User: The target is a PilZ domain-containing protein from Oryzomicrobium.

Target sequence: MIEHRMHRRFPVRWPVAIVFDHAAERSTYRGLTWDLSLGGAAILSERNLFVPGTVTLLISVPPLYPDHRQPLIEVRAKMAYTVLSNTHDCFRLGIRFEQFKDNGEQRLLDCLQARYEIIA

Starting minibinder: QSQQQQEQQEKLLKKLTKLFIKNSDKSLETLYELTVKEIKKSGLTKFSPKVVRGSVENFLELVKQGGSVEEKAEAVAENLVRQLFQ

Predicted complex (target, then binder):
């Protein structure tokens, strides 16, 4: 049941930040989603980035209307892979979600449902 | 043949991990050149310089953040080897 909804990937281009939460020396790397599901994302990046352990992924959903704000969706995740894109201009980072902060999973689903027909 | 490739990957992984640990205080260009040399010694002649340079950059940046150099070297080297043998 859960697998059914978690494996569908949506071709969204949403800004993201990958935060390596290391005490006083935090690093933040920016990217753009290539695709996204409730279970993970492929992120486009100019960097051949791979960090060990768990990272924080911040997903910034562009508003549907100019005067609206969308929340940042925060999720703890692990980097699974990095590959050079077929276009040769960037890397594609594979990220698996582990734990959404607060109601982030429902917020993500709501954002996707606002853009795509998702049949229950 | 896939067993032969797996042995090649494991040997290169160990060498790159040691190389990264030993040279974590070197410049990007120095470690890049050493890394390329090691990859060529392993028998690989066609690989992306962008992939290799990006991995070295990633490693050196991680080292600056503190923590275990050994853990970071192993992780970055493993990812690099995976990219080289795709």
């Amino acid at each position: 049941m859960i697998e059914h909804r978690m494996h569908r990937r949506f071709p969204v281009r949403w800004p993201v930040a990958i935060v390596f939460d290391h005490a006083a020396e935090r690093s933040t790397y920016r990217g753009l989603t290539w695709d996204l599901s409730l279970g993970g994302a492929a992120i486009l990046s100019e960097r051949n980035l791979f960090v060990p352990g768990t990272v924080t992924l911040l997903i910034s959903v562009p508003p549907l209307y100019p005067d609206h704000r969308q929340p940042l969706i925060e999720v703890r995740a692990k980097m699974a892979y990095t590959v050079l894109s077929n276009t040769h201009d960037c890397f594609r980072l594979g990220i698996r979600f582990e734990q959404f902060k607060d109601n982030g999973e429902q917020r993500l689903l709501d954002c996707l449902q606002a853009r795509y027909e998702i049949i229950a | 043949q896939s067993q032969q490739q797996q042995e090649q990957q494991e040997k290169l992984l160990k060498k790159l991990t040691k190389l990264f640990i030993k040279n974590s205080d070197k410049s990007l260009e120095t470690l890049y050149e050493l890394t390329v040399k090691e990859i060529k010694k392993s028998g690989l002649t066609k690989f992306s310089p962008k992939v290799v340079r990006g991995s070295v950059e990633n490693f050196l940046e991680l080292v600056k953040q503190g923590g275990s150099v050994e853990e970071k070297a192993e992780a970055v080297a493993e990812n690099l080897v995976r990219q080289l043998f795709q």

All structures and binding outcomes here come from computation, not from measurement. What does N58K do to the binder?

Expert: N58K is predicted to weaken binding greatly. Asn58, in binder helix 3, rests against target Leu49 and hydrogen-bonds to the backbone of target Phe50. With lysine, no reliable binding arrangement emerges, perhaps because a long, charged side chain cannot replace a short amide there. The starting design remains the incumbent.

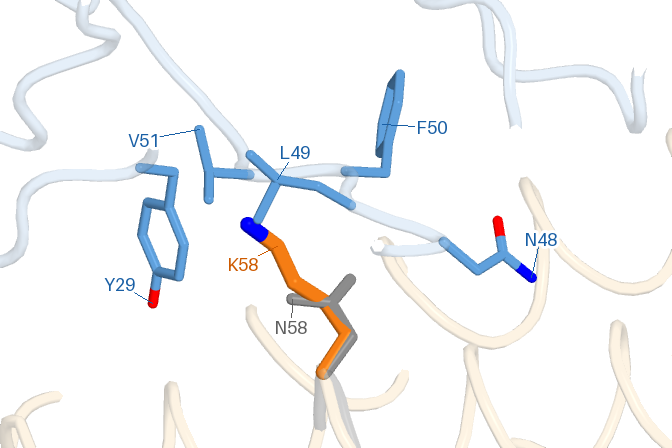
N58K is overlaid on the earlier pose, with the old side chain gray, the new one orange and target residues, including Leu49 and Phe50, blue. Here and below, any dashes link polar atoms that lie close in one sampled model; only those that persist from model to model count as bonds in the text.

User: What about L62Y+Q83M?

Expert: This mutant comes out far behind in the prediction and is dropped. Binder Leu62 in helix 3 touches target Val51, while Gln83 in helix 4 hydrogen-bonds to target Asn48 and the Thr82 backbone. Tyrosine adds bulk and methionine removes the amide, but the mutant's placement is uncertain and the two effects cannot be separated.

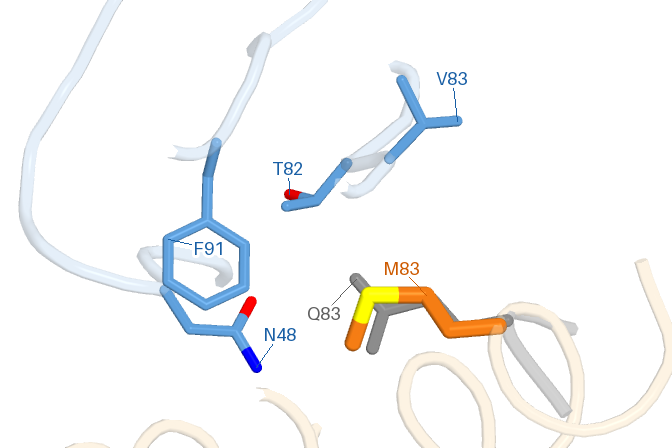
Q83M is shown with target Asn48, Thr82, Val83 and Phe91.

User: And E7Q+Q65L?

Expert: Computed binding goes up, making this the incumbent. Binder position 7, in helix 1, has no stable target contact either way. In helix 3, Gln65 hydrogen-bonds to target Ser27 and Tyr29, whereas Leu65 lies against target Phe20, His22 and Glu25. Nonpolar packing plausibly explains the gain, though neither substitution is tested alone.

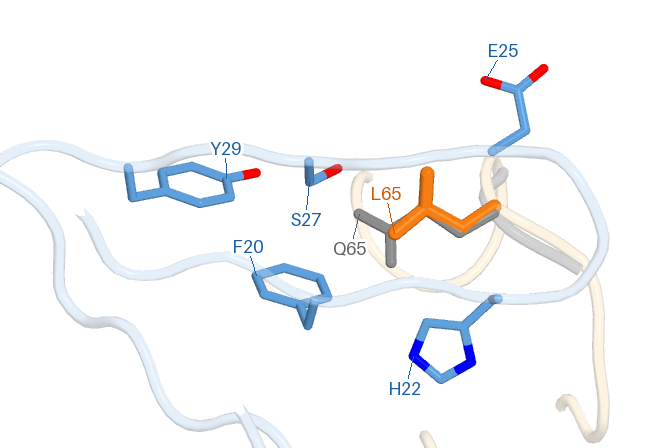
Q65L appears with target Phe20, His22, Glu25, Ser27 and Tyr29.

User: How does N58V+K72S fare?

Expert: The calculation strongly disfavors it, so neither substitution is kept. Valine cannot make the side-chain hydrogen bond from Asn58 to target Phe50, and serine is much shorter than Lys72, which reaches from helix 4 to target His22. Either could matter, as the mutant has no dependable docking position.

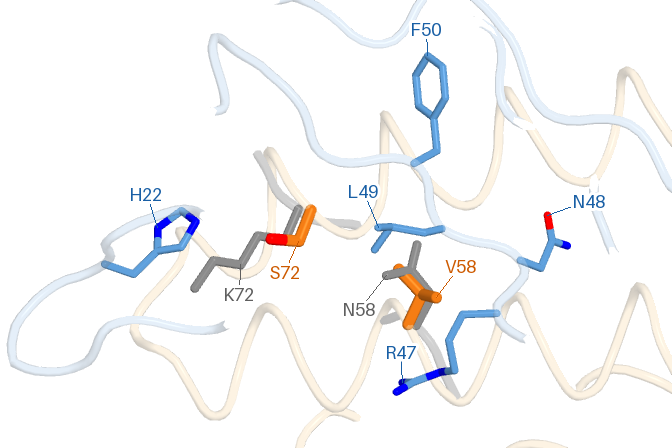
N58V+K72S is shown with target residues including His22, Leu49 and Phe50.

User: What happens with S42G?

Expert: Computed binding is essentially unchanged, and the incumbent stays. Neither serine nor glycine at this helix 2 position makes a lasting contact with the target.

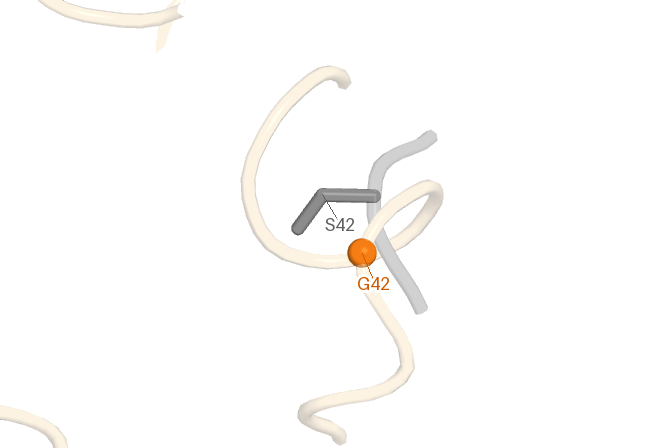
S42G is shown with no target residue close enough to draw.

User: And L62Y by itself?

Expert: It is predicted to destabilize the complex severely. In the incumbent, Leu62 sits against target Phe20; with tyrosine, the binder cannot be placed with confidence. The larger, hydroxyl-bearing ring probably fits this nonpolar spot poorly, which could also account for the L62Y+Q83M result. Leu62 stays.

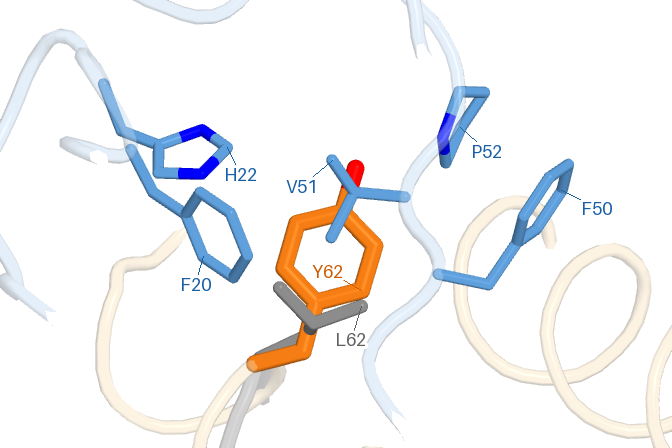
L62Y appears with target residues including Phe20, Val51 and Pro52.

User: What does E61L do?

Expert: Computed binding goes down, so Glu61 is retained. This helix 3 glutamate only grazes target Tyr29 and Arg47. Leucine settles against target Phe20 and Tyr29, but binder Leu62 loses its own contact with Phe20. The new packing may simply displace the old, while removing a negative charge near the arginine.

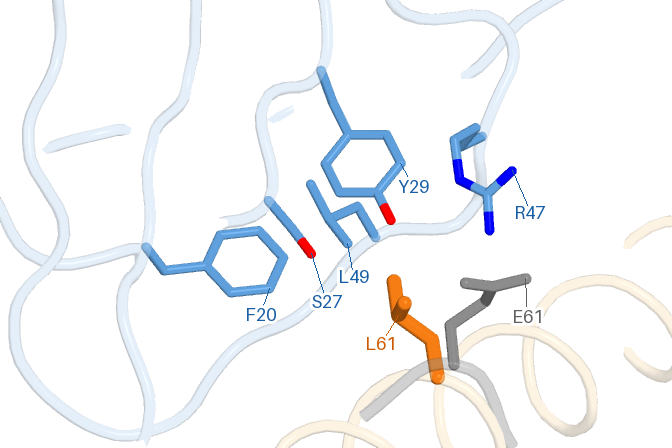
E61L is shown with target residues including Phe20, Tyr29 and Arg47.

User: How about N79Y?

Expert: N79Y falls far behind the incumbent in the prediction and is discarded. Asn79, in helix 4, lies against target Phe50. The mutant has no convincing bound arrangement, which suggests there is too little room for a tyrosine ring.

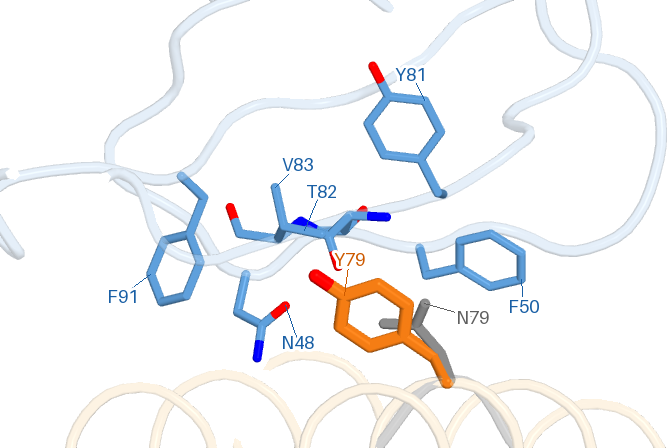
N79Y is overlaid on the earlier pose near target Phe50, Tyr81 and Thr82.

User: And K50N?

Expert: It is predicted to weaken binding. Lys50, in helix 3, hydrogen-bonds to the backbone of target His88 and Asp89 and leans on target Phe91. Asparagine keeps only a faint touch on Phe91, probably because it lacks lysine's reach and long hydrocarbon stem. Lys50 stays.

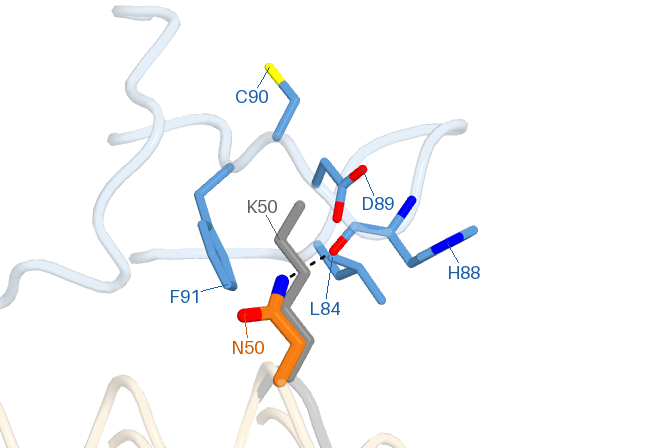
K50N appears with target residues including His88, Asp89 and Phe91.

User: What about N58Q?

Expert: Computed binding drops sharply, and Asn58 is kept. Glutamine preserves the amide, yet the prediction cannot settle on a placement. One extra methylene may be enough to misalign the hydrogen bond to the target's Phe50 backbone and the fit against Leu49.

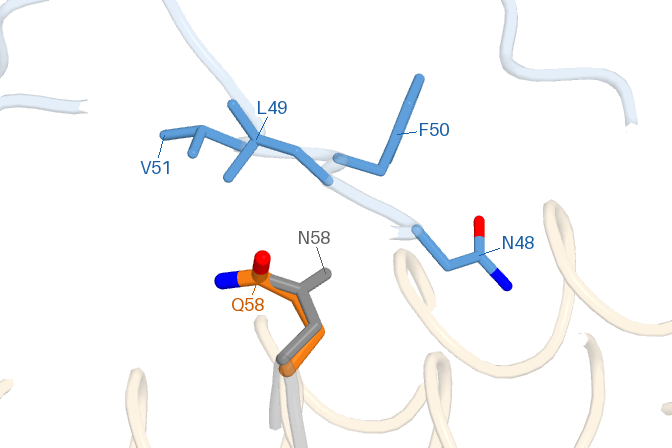
N58Q is shown with target Asn48, Leu49, Phe50 and Val51.

User: How does L62S fare?

Expert: It is disfavored by the calculation and set aside. Where Leu62 meets target Phe20, serine only brushes target Val51 and Pro52, and binder Leu65 loses its packing against target Phe20 and Glu25. Binder Lys50 and Asn58 gain hydrogen bonds to the target backbone at Glu46 and Asn48, respectively, and Asn58 now rests on Phe50, but these apparently do not repay the lost packing.

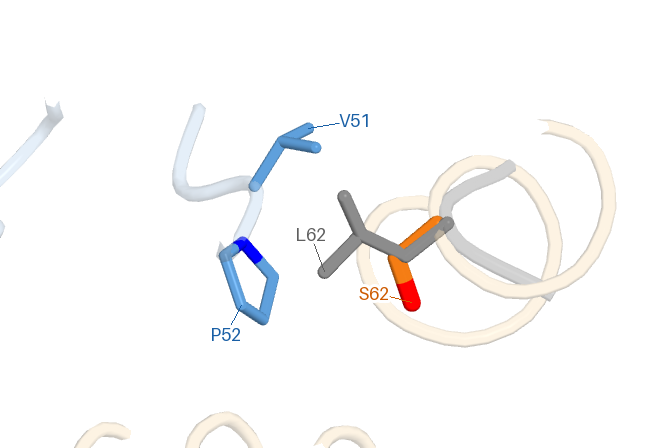
L62S is shown with target Val51 and Pro52, the old binder overlaid on the new pose.

User: And A75P?

Expert: It comes out about level in the prediction, so Ala75 stays. Both alanine and proline at this helix 4 position contact target Pro52. Binder Asn58 adds packing against target Phe50, with no evident net benefit.

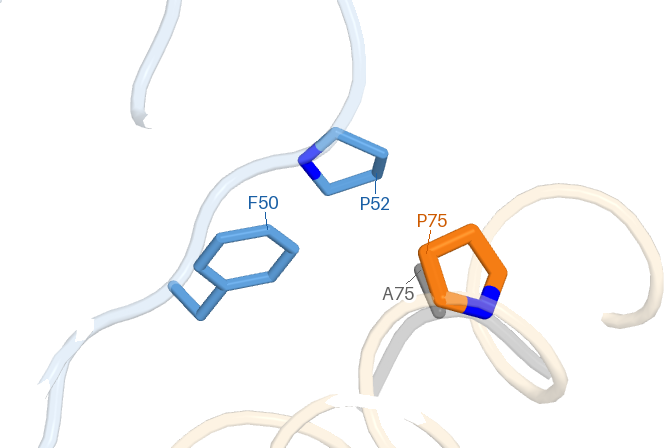
A75P appears with target Phe50 and Pro52.

User: What does K72F do?

Expert: K72F is predicted to strengthen binding and joins the incumbent. Lys72 touches target His22, whereas phenylalanine lies against target Phe20 and Pro52, nonpolar rings that likely suit an aromatic partner. Binder Leu65 also gives up its contact with target His22 and gains backbone-to-backbone hydrogen bonds with Ala24 and Glu25 in the same loop.

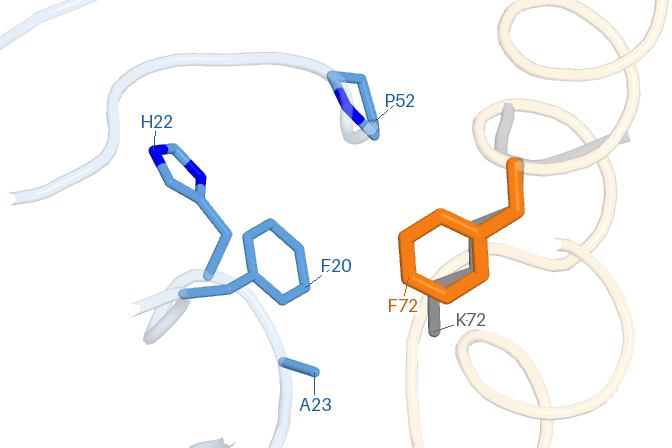
K72F is shown with target Phe20, His22, Ala23 and Pro52.

User: How about I39V?

Expert: The calculation shows no real preference, so Ile39 remains. The substitution trims one carbon from a helix 2 side chain that has no persistent target contact in either form.

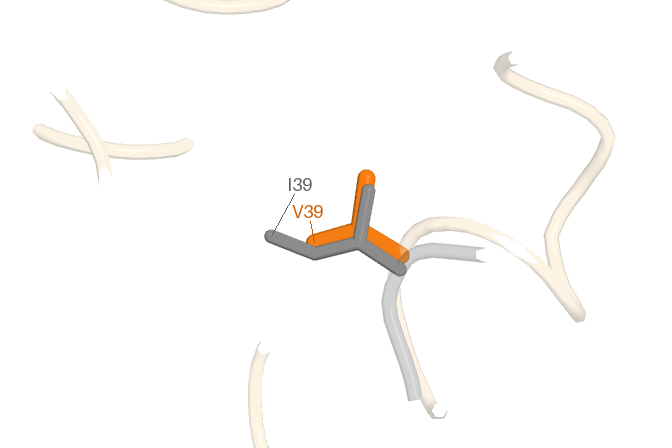
I39V is shown with no target residue within drawing range.

User: And G54H+E61V?

Expert: The pair is predicted to destabilize the complex greatly and is not kept. In helix 3, Gly54 just skims target Asn48, and Glu61 now forms a salt bridge with target Arg47. Histidine may crowd the interface and valine cannot pair with arginine, but the mutant's position is unresolved and neither substitution can be singled out.

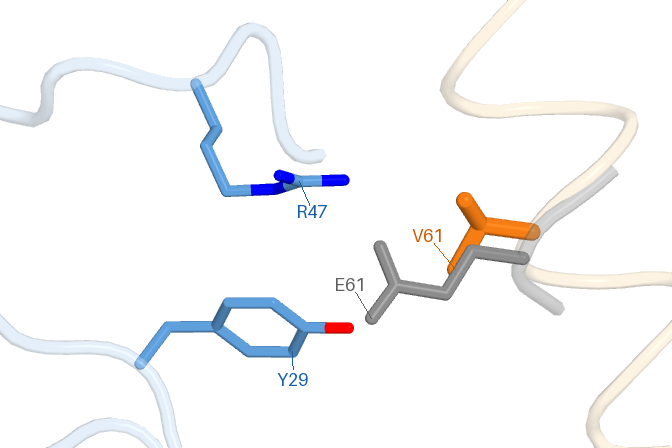
E61V appears with target Tyr29 and Arg47.

User: What happens with N58F+N79T?

Expert: Computed binding falls steeply, and the incumbent stands. Both binder asparagines engage target Phe50, Asn58 by a hydrogen bond to its backbone and Asn79 by packing. The mutant yields no trustworthy complex, like every other Asn58 replacement tried, so the effect of N79T itself is unknown.

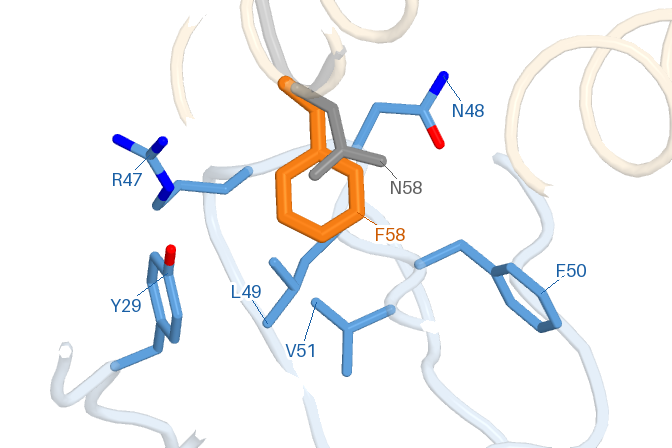
N58F is overlaid on the earlier pose near target Asn48, Leu49 and Phe50.

User: What does E61L do on the present incumbent?

Expert: Here it is strongly disfavored by the calculation, and Glu61 stays. Leucine trades the salt bridge with target Arg47 for packing against target Tyr29. Binder Leu62 and Leu65 both lose contact with target Phe20, and Leu65 loses its backbone hydrogen bond with target Ala24. Having a salt bridge and more neighboring contacts to lose may explain the larger penalty this time.

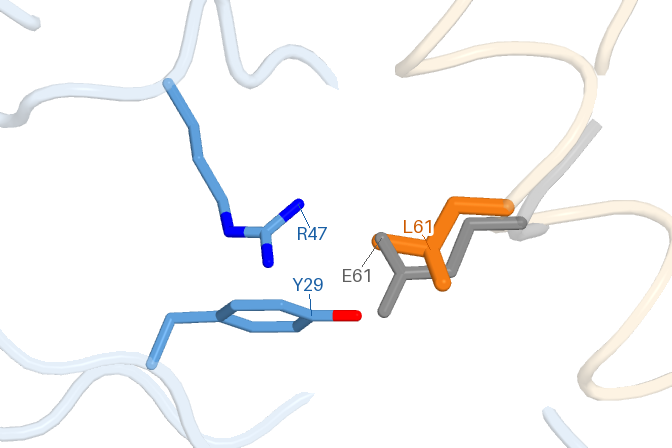
E61L is shown with target Tyr29 and Arg47.

User: And L65F?

Expert: This mutant comes out far behind in the prediction, so Leu65 stays. Phenylalanine still touches target Glu25 and Ser27, but loses leucine's packing against Phe20 and its backbone hydrogen bonds with Ala24 and Glu25. Binder Glu61 gains a hydrogen bond to target Tyr29, apparently too little to compensate. The ring may be too bulky to let the two backbones meet.

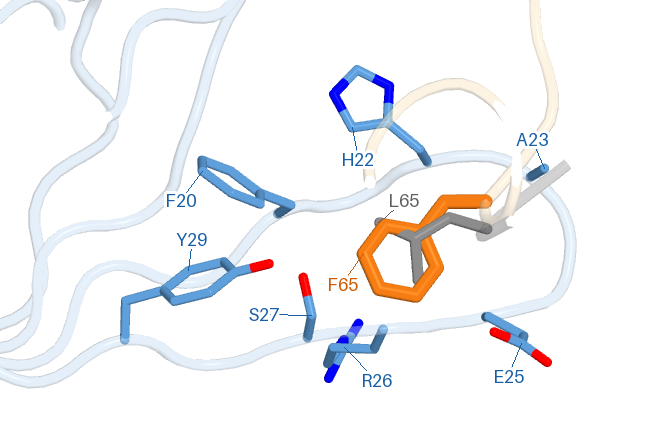
L65F appears with target residues including Phe20, Glu25 and Ser27.

User: How does E78K fare?

Expert: It is predicted to stabilize the complex and becomes the incumbent. Neither glutamate nor lysine at this helix 4 position holds a steady contact with the target, although binder Leu65 gains packing against target Ala23. The contacts do not explain why the charge reversal helps.

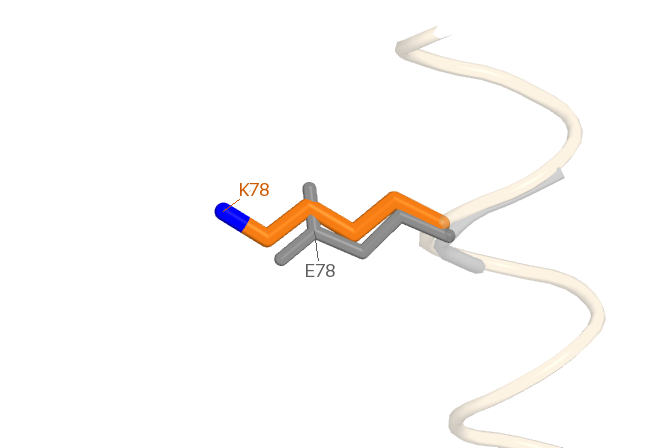
E78K is shown with no target residue near enough to draw.

User: Which design is best overall, and what does this target want from a binder?

Expert: The best carries E7Q+Q65L+K72F+E78K. It is predicted to bind far more strongly than the starting design, with a confidently modelled interface.

Its sequence is: QSQQQQQQQEKLLKKLTKLFIKNSDKSLETLYELTVKEIKKSGLTKFSPKVVRGSVENFLELVKLGGSVEEFAEAVAKNLVRQLFQ

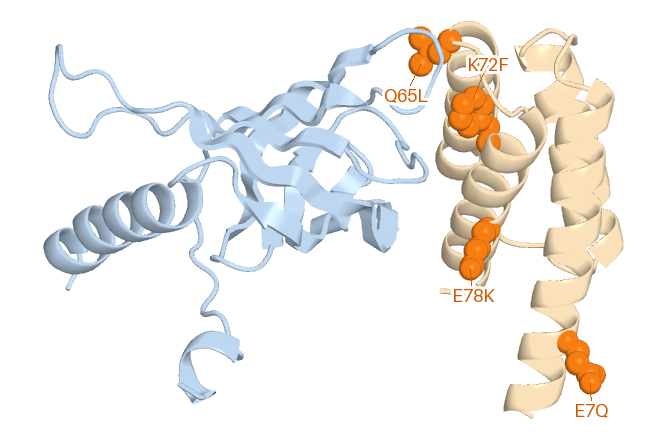
The whole final complex is shown with the target pale blue, the binder pale orange and side chains that differ from the start as orange spheres.

The predictions favor an interface built on binder helices 3 and 4, with well-sized nonpolar side chains around target Phe20: leucine at 62 and 65, and phenylalanine at 72, which also reaches target Pro52. Tyrosine or serine at 62 and phenylalanine at 65 are disfavored. Beside this cluster, the backbone of binder Leu65 and Gly66 hydrogen-bonds to the target loop around Ala24.

They also favor specific polar residues on the binder: asparagine at 58 for the target's Phe50 backbone, glutamate at 61 for target Arg47, and lysine at 50 for target Phe91 and the Asp89 backbone. Even glutamine at 58 is heavily penalized, and leucine at 61 and asparagine at 50 both lower computed binding. Against target Phe50, binder position 79 prefers asparagine to bulky tyrosine, while 75 accepts alanine or proline beside target Pro52. Binder Val51, Ser55 and Gln83 hydrogen-bond to target Asn48, though none is tested alone. Away from the interface, the helix 2 substitutions make little difference, while lysine is favored over glutamate at 78.